The starting design is an antibody Fv modelled against small ribosomal subunit protein eS24 from the TACK group of archaea. Its heavy chain (HC) lays its loops across the target's strands, while its light chain (LC) reaches a helix near the C-terminus. All structures and binding effects described here come from computation, and none has been measured.

Target sequence: MNILSMEKRENKLLNRVEVIARVGFPGGTPKRAEIREEISKRLGKPVDLVFIRKIITEYGKREALVTATVYNRKEDALKFEPAHIIKRNEKGKEESK

Starting design: VH: EVQLVESGGGLVQPGGSLRLSCAASGFDSGFSWYSWVRQAPGKGLEWVASILTFDGITDYADSVKGRFTISADTSKNTAYLQMNSLRAEDTAVYYCARDSLFFELNMLWGQGTLVTVSS VL: DIQMTQSPSSLSASVGDRVTITCRASQDIGDDHAWYQQKPGKAPKLLIYSEDGLKSGVPSRFSGSGSGTDFTLTISSLQPEDFATYYCQQEMLLIWTFGQGTKVEIK

Predicted complex (target, then binder):
């Protein structure tokens, strides 16, 4: 998979970067973990500071719109990121809670 | 909590125009997905238009293409629906819905604004 | 476009009954679906989102199931306040599509 475009905006109140990316893929929709790593690489941030929020596929294009939050510090992520989002990003198919 | 308030509805003649507003209160990062959904009296929900505010990409239901235009002003936390060439079948309650993309998944809905297109 | 077809269009049931409403998408939408409740004169209220999601504050008698093309909303024990119209929705594409609605009447 590859990132086709990326828009980002700093949120200084929450000490995070808010990302909207378009990603392209040759096969089926990429897994959350794959997208997470690709965004981590693009932004030069540790993967455990990157949180995928939404993945919206675009019919007929082999593309998805992805929203993510990226923190500077783990303690800010734990403070501000919803717990269920943290959990879904840590293990892929891990049981919630 | 974010609240959405629609305004701009009213009575208008066929062929007329109205502009609806959807004002959001509270925090907004400027990355939002606004949608307009309408409901004719006694009928179901019909999606009308959507806008992604970060790049301005829009899409419309076939029934309104070429007549309606959705837009947004992120500095005002407001989305708009410009409705031109109105017809009787456009009579409905118009709801605004918003997903702010970076807060907990909640598609928030306003209370609706009534548009009546009648001679 | 994706078509969403609900069944039935209306039903009558007694308090305590199990009620099942189905929704079929014209193509595979994965888990990108939602169920809404609407009472007369009110805006739609989200009940179920995605495969994970009973919305906070929604009674546990509501549950959703399915993926791909076939989705089901179940009310395990119907209550008087559940009189409403129920809509399924897809959000897989930028375009939203709603089912035509299912009106639930209490006998």
């Amino acid at each position: 998979m590859n990132i086709l475009s990326m828009e980002k905006r700093e949120n200084k109140l929450l000490n995070r970067v808010e990302v909207i990316a378009r990603v392209g893929f040759p096969g089926g929709t990429p897994k959350r973990a794959e997208i997470r790593e690709e965004i981590s690489k693009r932004l030069g941030k540790p993967v455990d500071l990157v949180f995928i929020r939404k993945i919206i596929t675009e019919y007929g294009k082999r593309e998805a719109l992805v929203t993510a939050t990226v923190y500077n510090r783990k303690e800010d992520a734990l403070k501000f990121e919803p717990a269920h989002i943290i959990k879904r990003n840590e293990k892929g198919k891990e049981e919630s809670k | 909590e974010v609240q959405l308030v629609e305004s701009g509805g009213g009575l208008v003649q066929p062929g007329g125009s109205l502009r609806l507003s959807c004002a959001a209160s509270g925090f907004d990062s400027g990355f939002s997905w606004y949608s307009w959904v309408r409901q004719a009296p006694g009928k179901g929900l019909e999606w009308v238009a959507s806008i992604l505010t970060f790049d301005g990409i829009t899409d419309y239901a076939d029934s309104v293409k070429g007549r309606f235009t959705i837009s947004a002003d992120t500095s005002k936390n407001t989305a708009y629906l410009q409705m031109n060439s109105l017809r009787a079948e456009d009579t409905a309650v118009y709801y605004c819905a918003r997903d702010s993309l970076f807060f907990e998944l909640n598609m928030l809905w306003g209370q609706g604004t009534l548009v009546t297109v009648s001679s | 476009d994706i078509q969403m077809t609900q069944s039935p269009s209306s039903l009558s049931a007694s308090v305590g009954d199990r009620v099942t409403i189905t929704c079929r998408a014209s193509q595979d939408i994965g888990d990108d679906h939602a169920w809404y409740q609407q009472k007369p004169g009110k805006a739609p209220k989200l009940l179920i989102y995605s495969e994970d999601g009973l919305k906070s504050g929604v009674p546990s008698r509501f549950s959703g199931s399915g993926s791909g093309t076939d989705f089901t909303l179940t009310i395990s024990s119907l209550q008087p306040e559940d009189f409403a119209t129920y809509y399924c929705q897809q959000e897989m594409l930028l375009i939203w599509t709603f089912g035509q609605g299912t009106k639930v009447e209490i006998k």

Residues are numbered sequentially along each chain, and those without an HC or LC label belong to the target. In CDR-H1, HC Phe31 rests on Arg9 and Ile20, and HC Trp33 on Ile56. In CDR-H2, HC Phe54 covers Glu7, Ile20 and Leu65, while HC Phe102 of CDR-H3 lies across Glu18 to Ile20 and Thr67 to Thr69. Salt bridges join HC Asp55 to Arg22, HC Asp99 to Lys54 and LC Asp52 to Arg88.

The first mutant, HC Phe31Thr, ranks about level with the starting design. The small threonine only grazes Ile20 and gives up the ring's packing on Arg9, and a backbone hydrogen bond between HC Ser29 and Arg9 also disappears. These contacts seem to add little, but nothing is gained by removing them, so the phenylalanine stays.

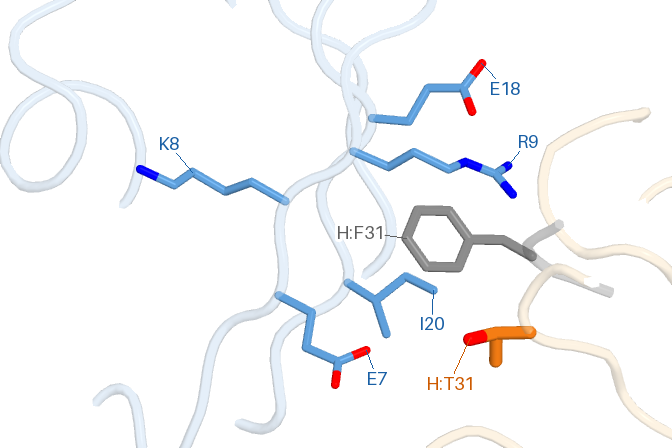
HC Phe31Thr beside target Glu7, Arg9, Glu18 and Ile20, with the old side chain in gray, the new one in orange and target residues in blue. Only one of the repeated predictions is pictured each time, with dashes for its possible hydrogen bonds; some don't hold up in repeat predictions, and the text doesn't count them.

HC Asp99Asn, in CDR-H3, leaves predicted affinity essentially unchanged. Asparagine keeps the shape of aspartate without its charge, and the salt bridge to Lys54 fades to a slight touch. An ion pair may gain little more than it costs to strip water from its charges. The aspartate is retained.

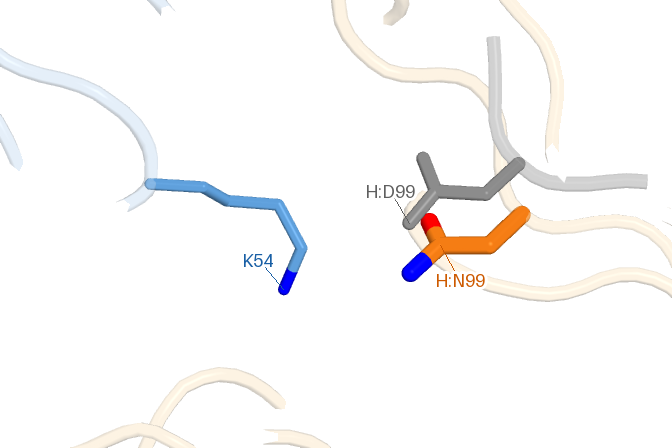
HC Asp99Asn with target Lys54.

With HC Trp33Ile in CDR-H1, computed binding holds steady. The broad indole lies against Ile56, whereas isoleucine hardly reaches it. That packing appears dispensable in this design, and the mutation is set aside.

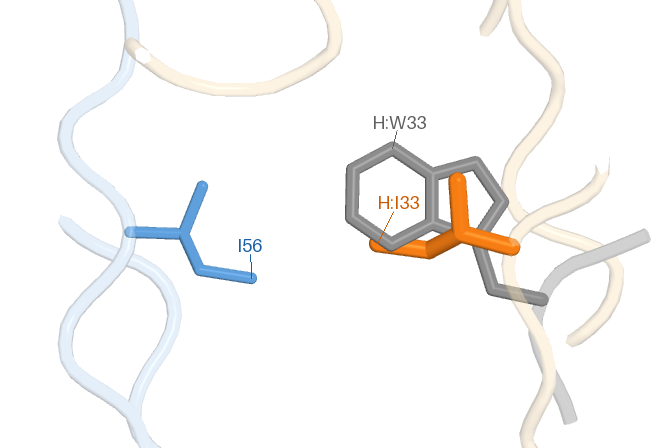
HC Trp33Ile with target Ile56.

HC Phe27Tyr adds a hydroxyl to another CDR-H1 ring and makes no real difference to the ranking. Neither residue has a lasting contact with the target, so the hydroxyl presumably finds no partner there. The starting design remains the best design so far.

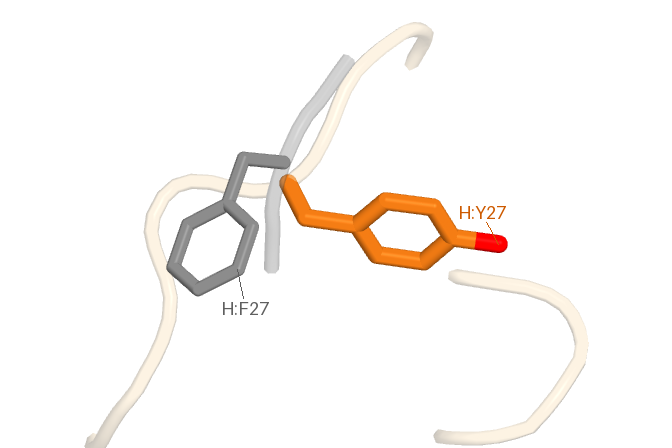
HC Phe27Tyr, with the old binder laid onto the new pose and no target residue near enough to draw.

HC Ile57Asp, in CDR-H2, is predicted to boost binding. Isoleucine only brushes Arg22, but aspartate forms a salt bridge with it, a natural match for a positively charged side chain. Elsewhere, LC Ile2 and LC Met92 settle against Tyr59 and LC Asp32 gains a hydrogen bond to Thr57, while HC Phe54 loses its packing on Leu65. The benefit may come from both the ion pair and the closer light chain. This mutant becomes the best design so far.

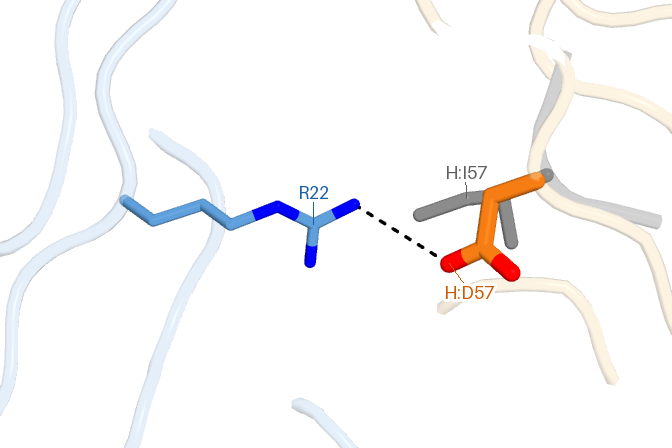
HC Ile57Asp with target Arg22.

The next mutant combines HC Phe31Trp and HC Phe102Ile with LC Asp31Glu in CDR-L1 and LC Glu91Asp in CDR-L3, and it ranks higher. HC Trp31 keeps the contacts with Arg9 and Ile20 and spreads onto Glu7, Glu18 and Val19, as a large flat ring can rest on the carbon stems of charged residues too. HC Ile102 withdraws from Val19 and Ile20 but retains Glu18, Thr67 and a backbone hydrogen bond to Arg53, so the smaller residue may be making room for the larger one.

In the same mutant, HC Leu52 and HC Phe54 pick up packing on Leu65, and HC Leu101 gains a backbone hydrogen bond to Thr67. LC Glu31 loses the aspartate's faint contact with Ser96 and Lys97, and LC position 91 skims Ile56 before and after. The heavy chain offers the more visible explanation, but no single mutation can be credited. All four are carried forward.

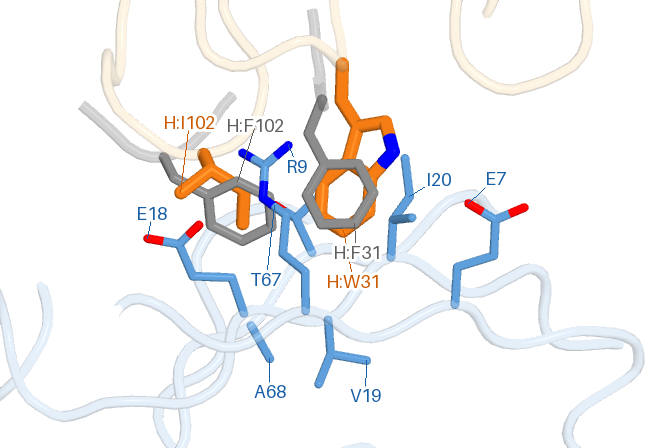
HC Phe102Ile and HC Phe31Trp among target Glu7, Arg9, Glu18, Val19, Ile20 and Thr67.

Pairing LC Gly53Val in CDR-L2 with LC Leu94Phe in CDR-L3 gives about the same predicted affinity as the best design so far. Valine meets His84 where glycine only skirted Arg88, and phenylalanine turns a glancing contact with Glu58 into packing. LC Ser50 gains a backbone hydrogen bond to Arg88 and LC Ile95 reaches Tyr59, but LC Gln27 loses its hydrogen bond to that tyrosine. Added contacts need not bring a net gain, and the pair is not adopted.

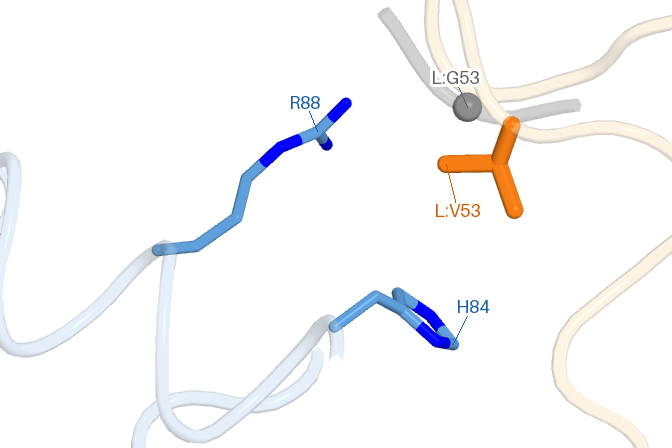
LC Gly53Val with target His84 and Arg88.

On its own, LC Gly53Val neither raises nor lowers computed binding appreciably. In this model the valine, like the glycine, merely grazes Arg88. With no new packing to show for the larger side chain, the best design so far stays as it is.

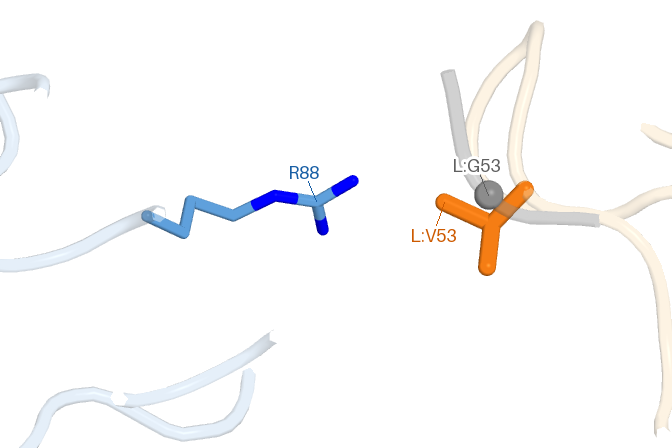
LC Gly53Val with target Arg88.

The CDR-H3 mutant HC Leu105Ile is expected to bind about as well as its parent. Moving the branch closer to the backbone exchanges packing on His84 for a marginal contact with Lys54. The leucine's contact seems not to be essential, but the swap offers no advantage and is dropped.

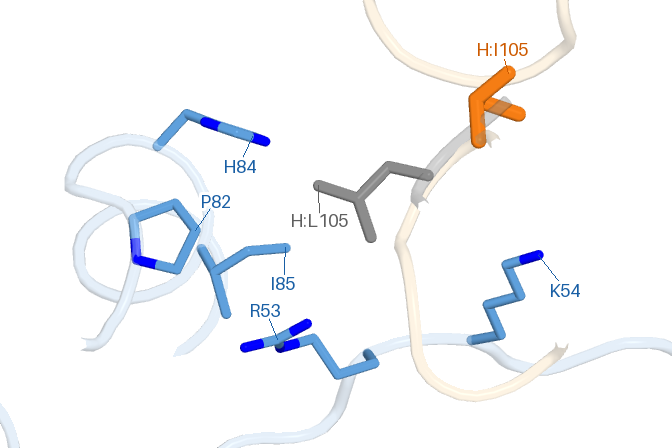
HC Leu105Ile near target Arg53, Lys54, His84 and Ile85.

HC Phe54Tyr, in CDR-H2, ranks alongside the best design so far. The ring still covers Glu7, Ile20 and Leu65, and its new hydroxyl forms a hydrogen bond with Ser5. That bond may simply replace those both groups would make with water. Phenylalanine is kept.

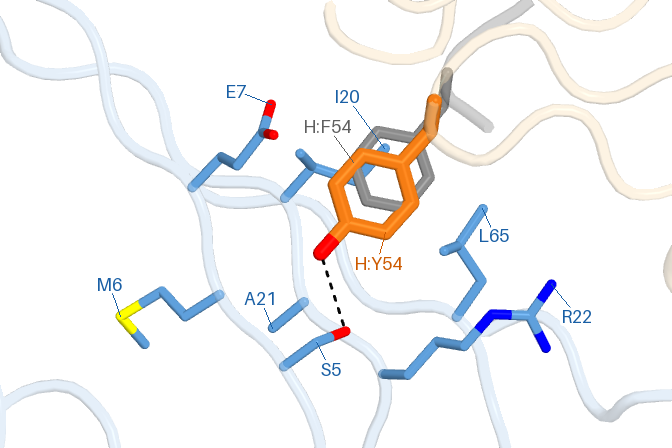
HC Phe54Tyr with target Ser5, Glu7, Ile20 and Leu65.

With HC Ile102Arg in CDR-H3, predicted affinity decreases sharply. Isoleucine sits against Glu18 and Thr67 and has a backbone hydrogen bond to Arg53, whereas arginine holds no stable contact at all. HC Trp31 also loses Glu18, and a new salt bridge from HC Asp57 to Lys61 does not compensate. Although the nearby Glu18 might seem to invite a positive charge, this site accepts phenylalanine and isoleucine, which suggests that it needs a nonpolar side chain. The mutation is rejected.

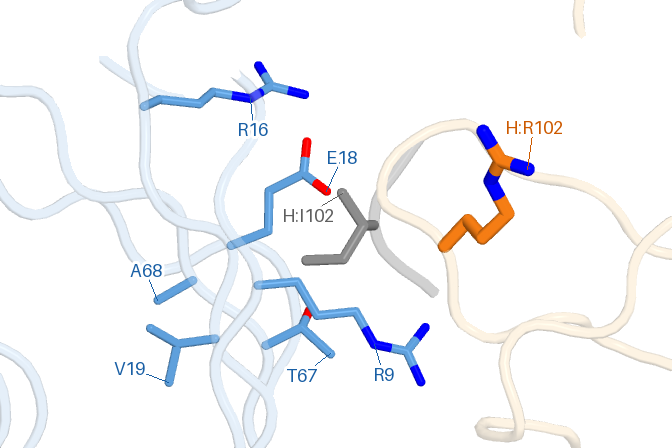
HC Ile102Arg among target Arg9, Arg16, Glu18, Val19 and Thr67.

When HC Glu104Leu in CDR-H3 is combined with LC Met92His in CDR-L3, computed binding goes up. HC Leu104 trades the glutamate's backbone hydrogen bond to Lys54 for packing on Arg53 and Ile85. Where methionine leaned on Thr57 and Tyr59, LC His92 makes a backbone-to-backbone hydrogen bond with Thr57 and a hydrogen bond to Tyr59.

Around them, HC Trp33 gains packing on Lys54, HC Leu101 on Thr67, and HC Asp57 bridges to Lys61. The contacts of LC Ile2 with Tyr59, LC Asp32 with Thr57 and LC Leu93 with Ile56 are lost. Backbone pairing with a target strand and added nonpolar contact are both plausible causes, and this mutant cannot separate them. Both mutations enter the best design so far.

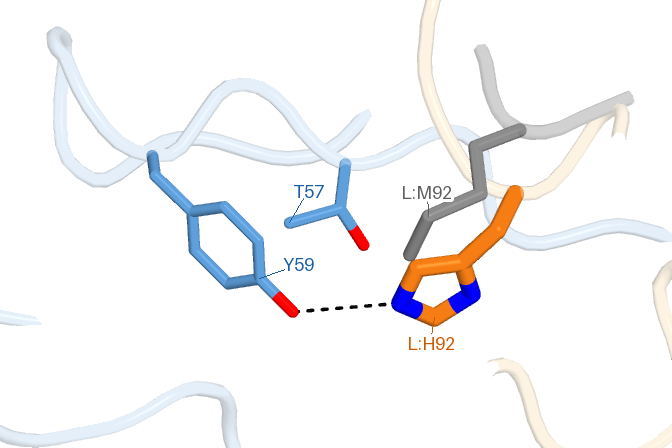
LC Met92His with target Thr57 and Tyr59, the old binder laid onto the new pose.

A mutant carrying HC Trp31Val, HC Trp33Leu, HC Ile102Leu and the framework mutation LC Tyr49Gln ranks about the same. HC Val31 keeps only Ile20 from the tryptophan's wide footprint, and HC Leu33 lets go of Lys54 and Ile56. LC Gln49 leaves His84 and barely reaches Lys54, while HC Leu102 preserves the contact with Thr67 and the backbone bond to Arg53. HC Leu101 shifts from Thr67 to Ile56, and LC Ser50 loses a hydrogen bond to Arg88. The contacts do not explain why so much loss is tolerated. None of these mutations is kept.

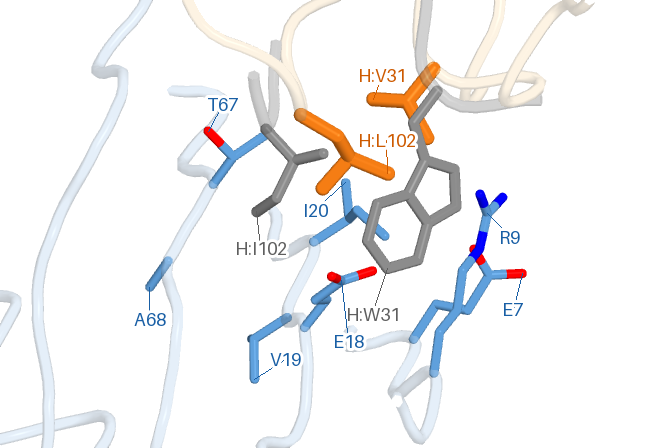
HC Ile102Leu and HC Trp31Val among target Glu7, Arg9, Glu18, Ile20 and Thr67.

LC Leu93Thr, in CDR-L3, has little effect on predicted affinity. Threonine stays against Tyr59 but lacks the leucine's contact with Thr57, which therefore seems to matter little. Leucine remains in place.

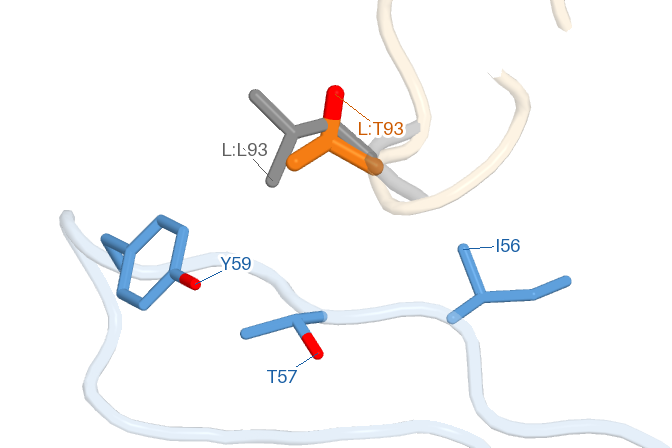
LC Leu93Thr with target Ile56, Thr57 and Tyr59.

LC Gly53Val, made in the current best design so far, yields a mutant expected to be a stronger binder. Glycine has no persistent contact here, while valine lays its methyl groups against His84 on the target helix. LC Ser50 gains a backbone hydrogen bond to Arg88, although LC Tyr49 leaves His84 and LC Glu31 loses a salt bridge to Lys91.

The same mutation was neutral before HC Leu104 and LC His92 arrived, so its value appears to depend on the surrounding sequence. Reaching His84 cannot be the whole reason, since valine also did so when paired with LC Leu94Phe. This time it is carried forward.

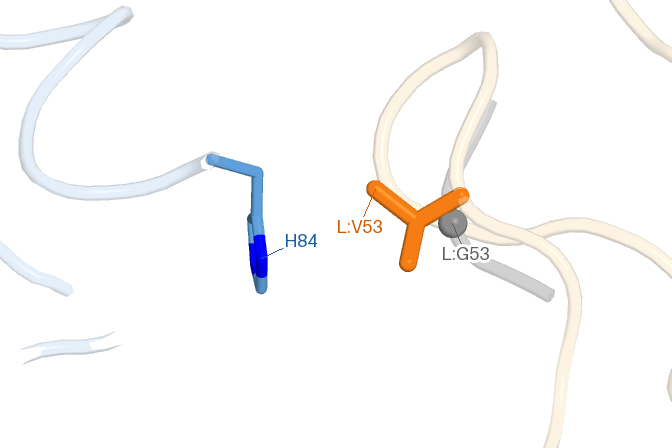
LC Gly53Val with target His84.

HC Asp57Gly together with LC Leu93Ala leaves computed binding about where it was. Glycine forfeits the salt bridges to Arg22 and Lys61 and scarcely touches the arginine, but it also removes a negative charge close to Glu58. LC Ala93 contacts Tyr59 in place of Thr57, and LC His92 gains packing on Tyr59. Relief of repulsion and the light chain's adjustment may offset the lost ion pairs. Neither mutation is adopted.

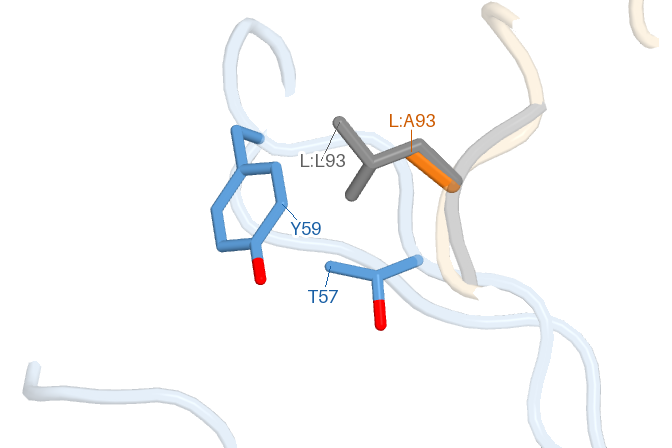
LC Leu93Ala with target Thr57 and Tyr59.

HC Phe103Asp, in CDR-H3, is predicted neither to boost nor to diminish binding. Neither side chain engages the target steadily, which may be why so drastic a change is tolerated right beside HC Ile102. A hydrogen bond gained between HC Ser29 and Arg9 brings no evident benefit, and phenylalanine stays.

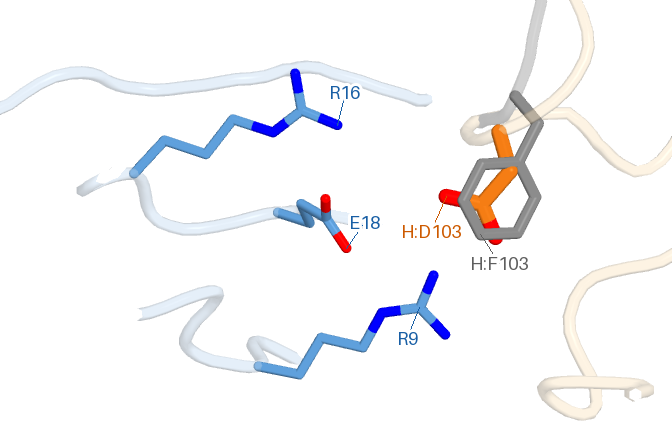
HC Phe103Asp with target Arg9, Arg16 and Glu18.

The best design overall carries HC Phe31Trp, HC Ile57Asp, HC Phe102Ile and HC Glu104Leu, along with LC Asp31Glu, LC Gly53Val, LC Glu91Asp and LC Met92His. It ranks far higher than the starting design, and its interface is predicted with confidence.

Final design: VH: EVQLVESGGGLVQPGGSLRLSCAASGFDSGWSWYSWVRQAPGKGLEWVASILTFDGDTDYADSVKGRFTISADTSKNTAYLQMNSLRAEDTAVYYCARDSLIFLLNMLWGQGTLVTVSS VL: DIQMTQSPSSLSASVGDRVTITCRASQDIGEDHAWYQQKPGKAPKLLIYSEDVLKSGVPSRFSGSGSGTDFTLTISSLQPEDFATYYCQQDHLLIWTFGQGTKVEIK

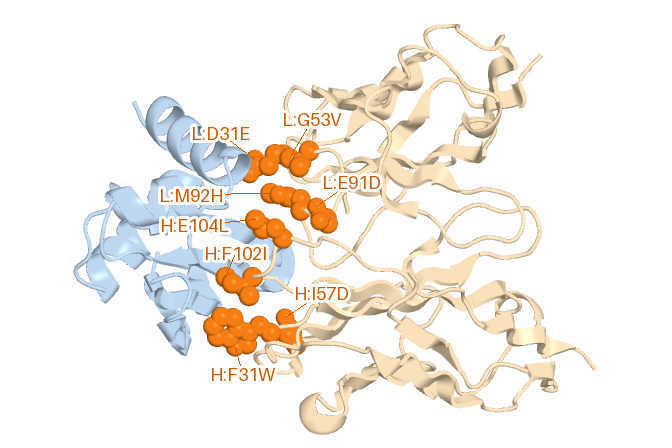
The final complex, with the target in pale blue, the binder in pale orange and side chains that differ from the start as orange spheres.

Against this target, the predictions favor nonpolar cover over the strand surface around Glu18, Ile20, Leu65 and Thr67. The clearest preference is for a hydrophobic residue at HC 102, with its backbone hydrogen bond to Arg53 intact. The best design pairs isoleucine there with a broad tryptophan at HC 31 and an aromatic ring at HC 54, although smaller residues at HC 31 and HC 33 are tolerated.

Around that patch, the favored design meets basic target residues with acidic ones. HC Asp55 and HC Asp57 face Arg22, HC Asp99 and LC Asp91 face Lys54, LC Asp52 faces Arg88, and LC Glu31 faces Arg32. Of these, only HC Asp57 shows a predicted gain on its own, and even it can be replaced when LC 93 changes too. The predictions also favor a compact valine at LC 53 against His84, and histidine at LC 92 pairing with the backbone of Thr57. The histidine's benefit is seen only together with HC Leu104, which keeps no steady contact in the final model.

The main thing to avoid is arginine, and by inference other long charged side chains, at HC 102. Little is predicted to come from adding a hydroxyl at HC 54, or from changing positions such as HC 27 and HC 103 that do not engage the target.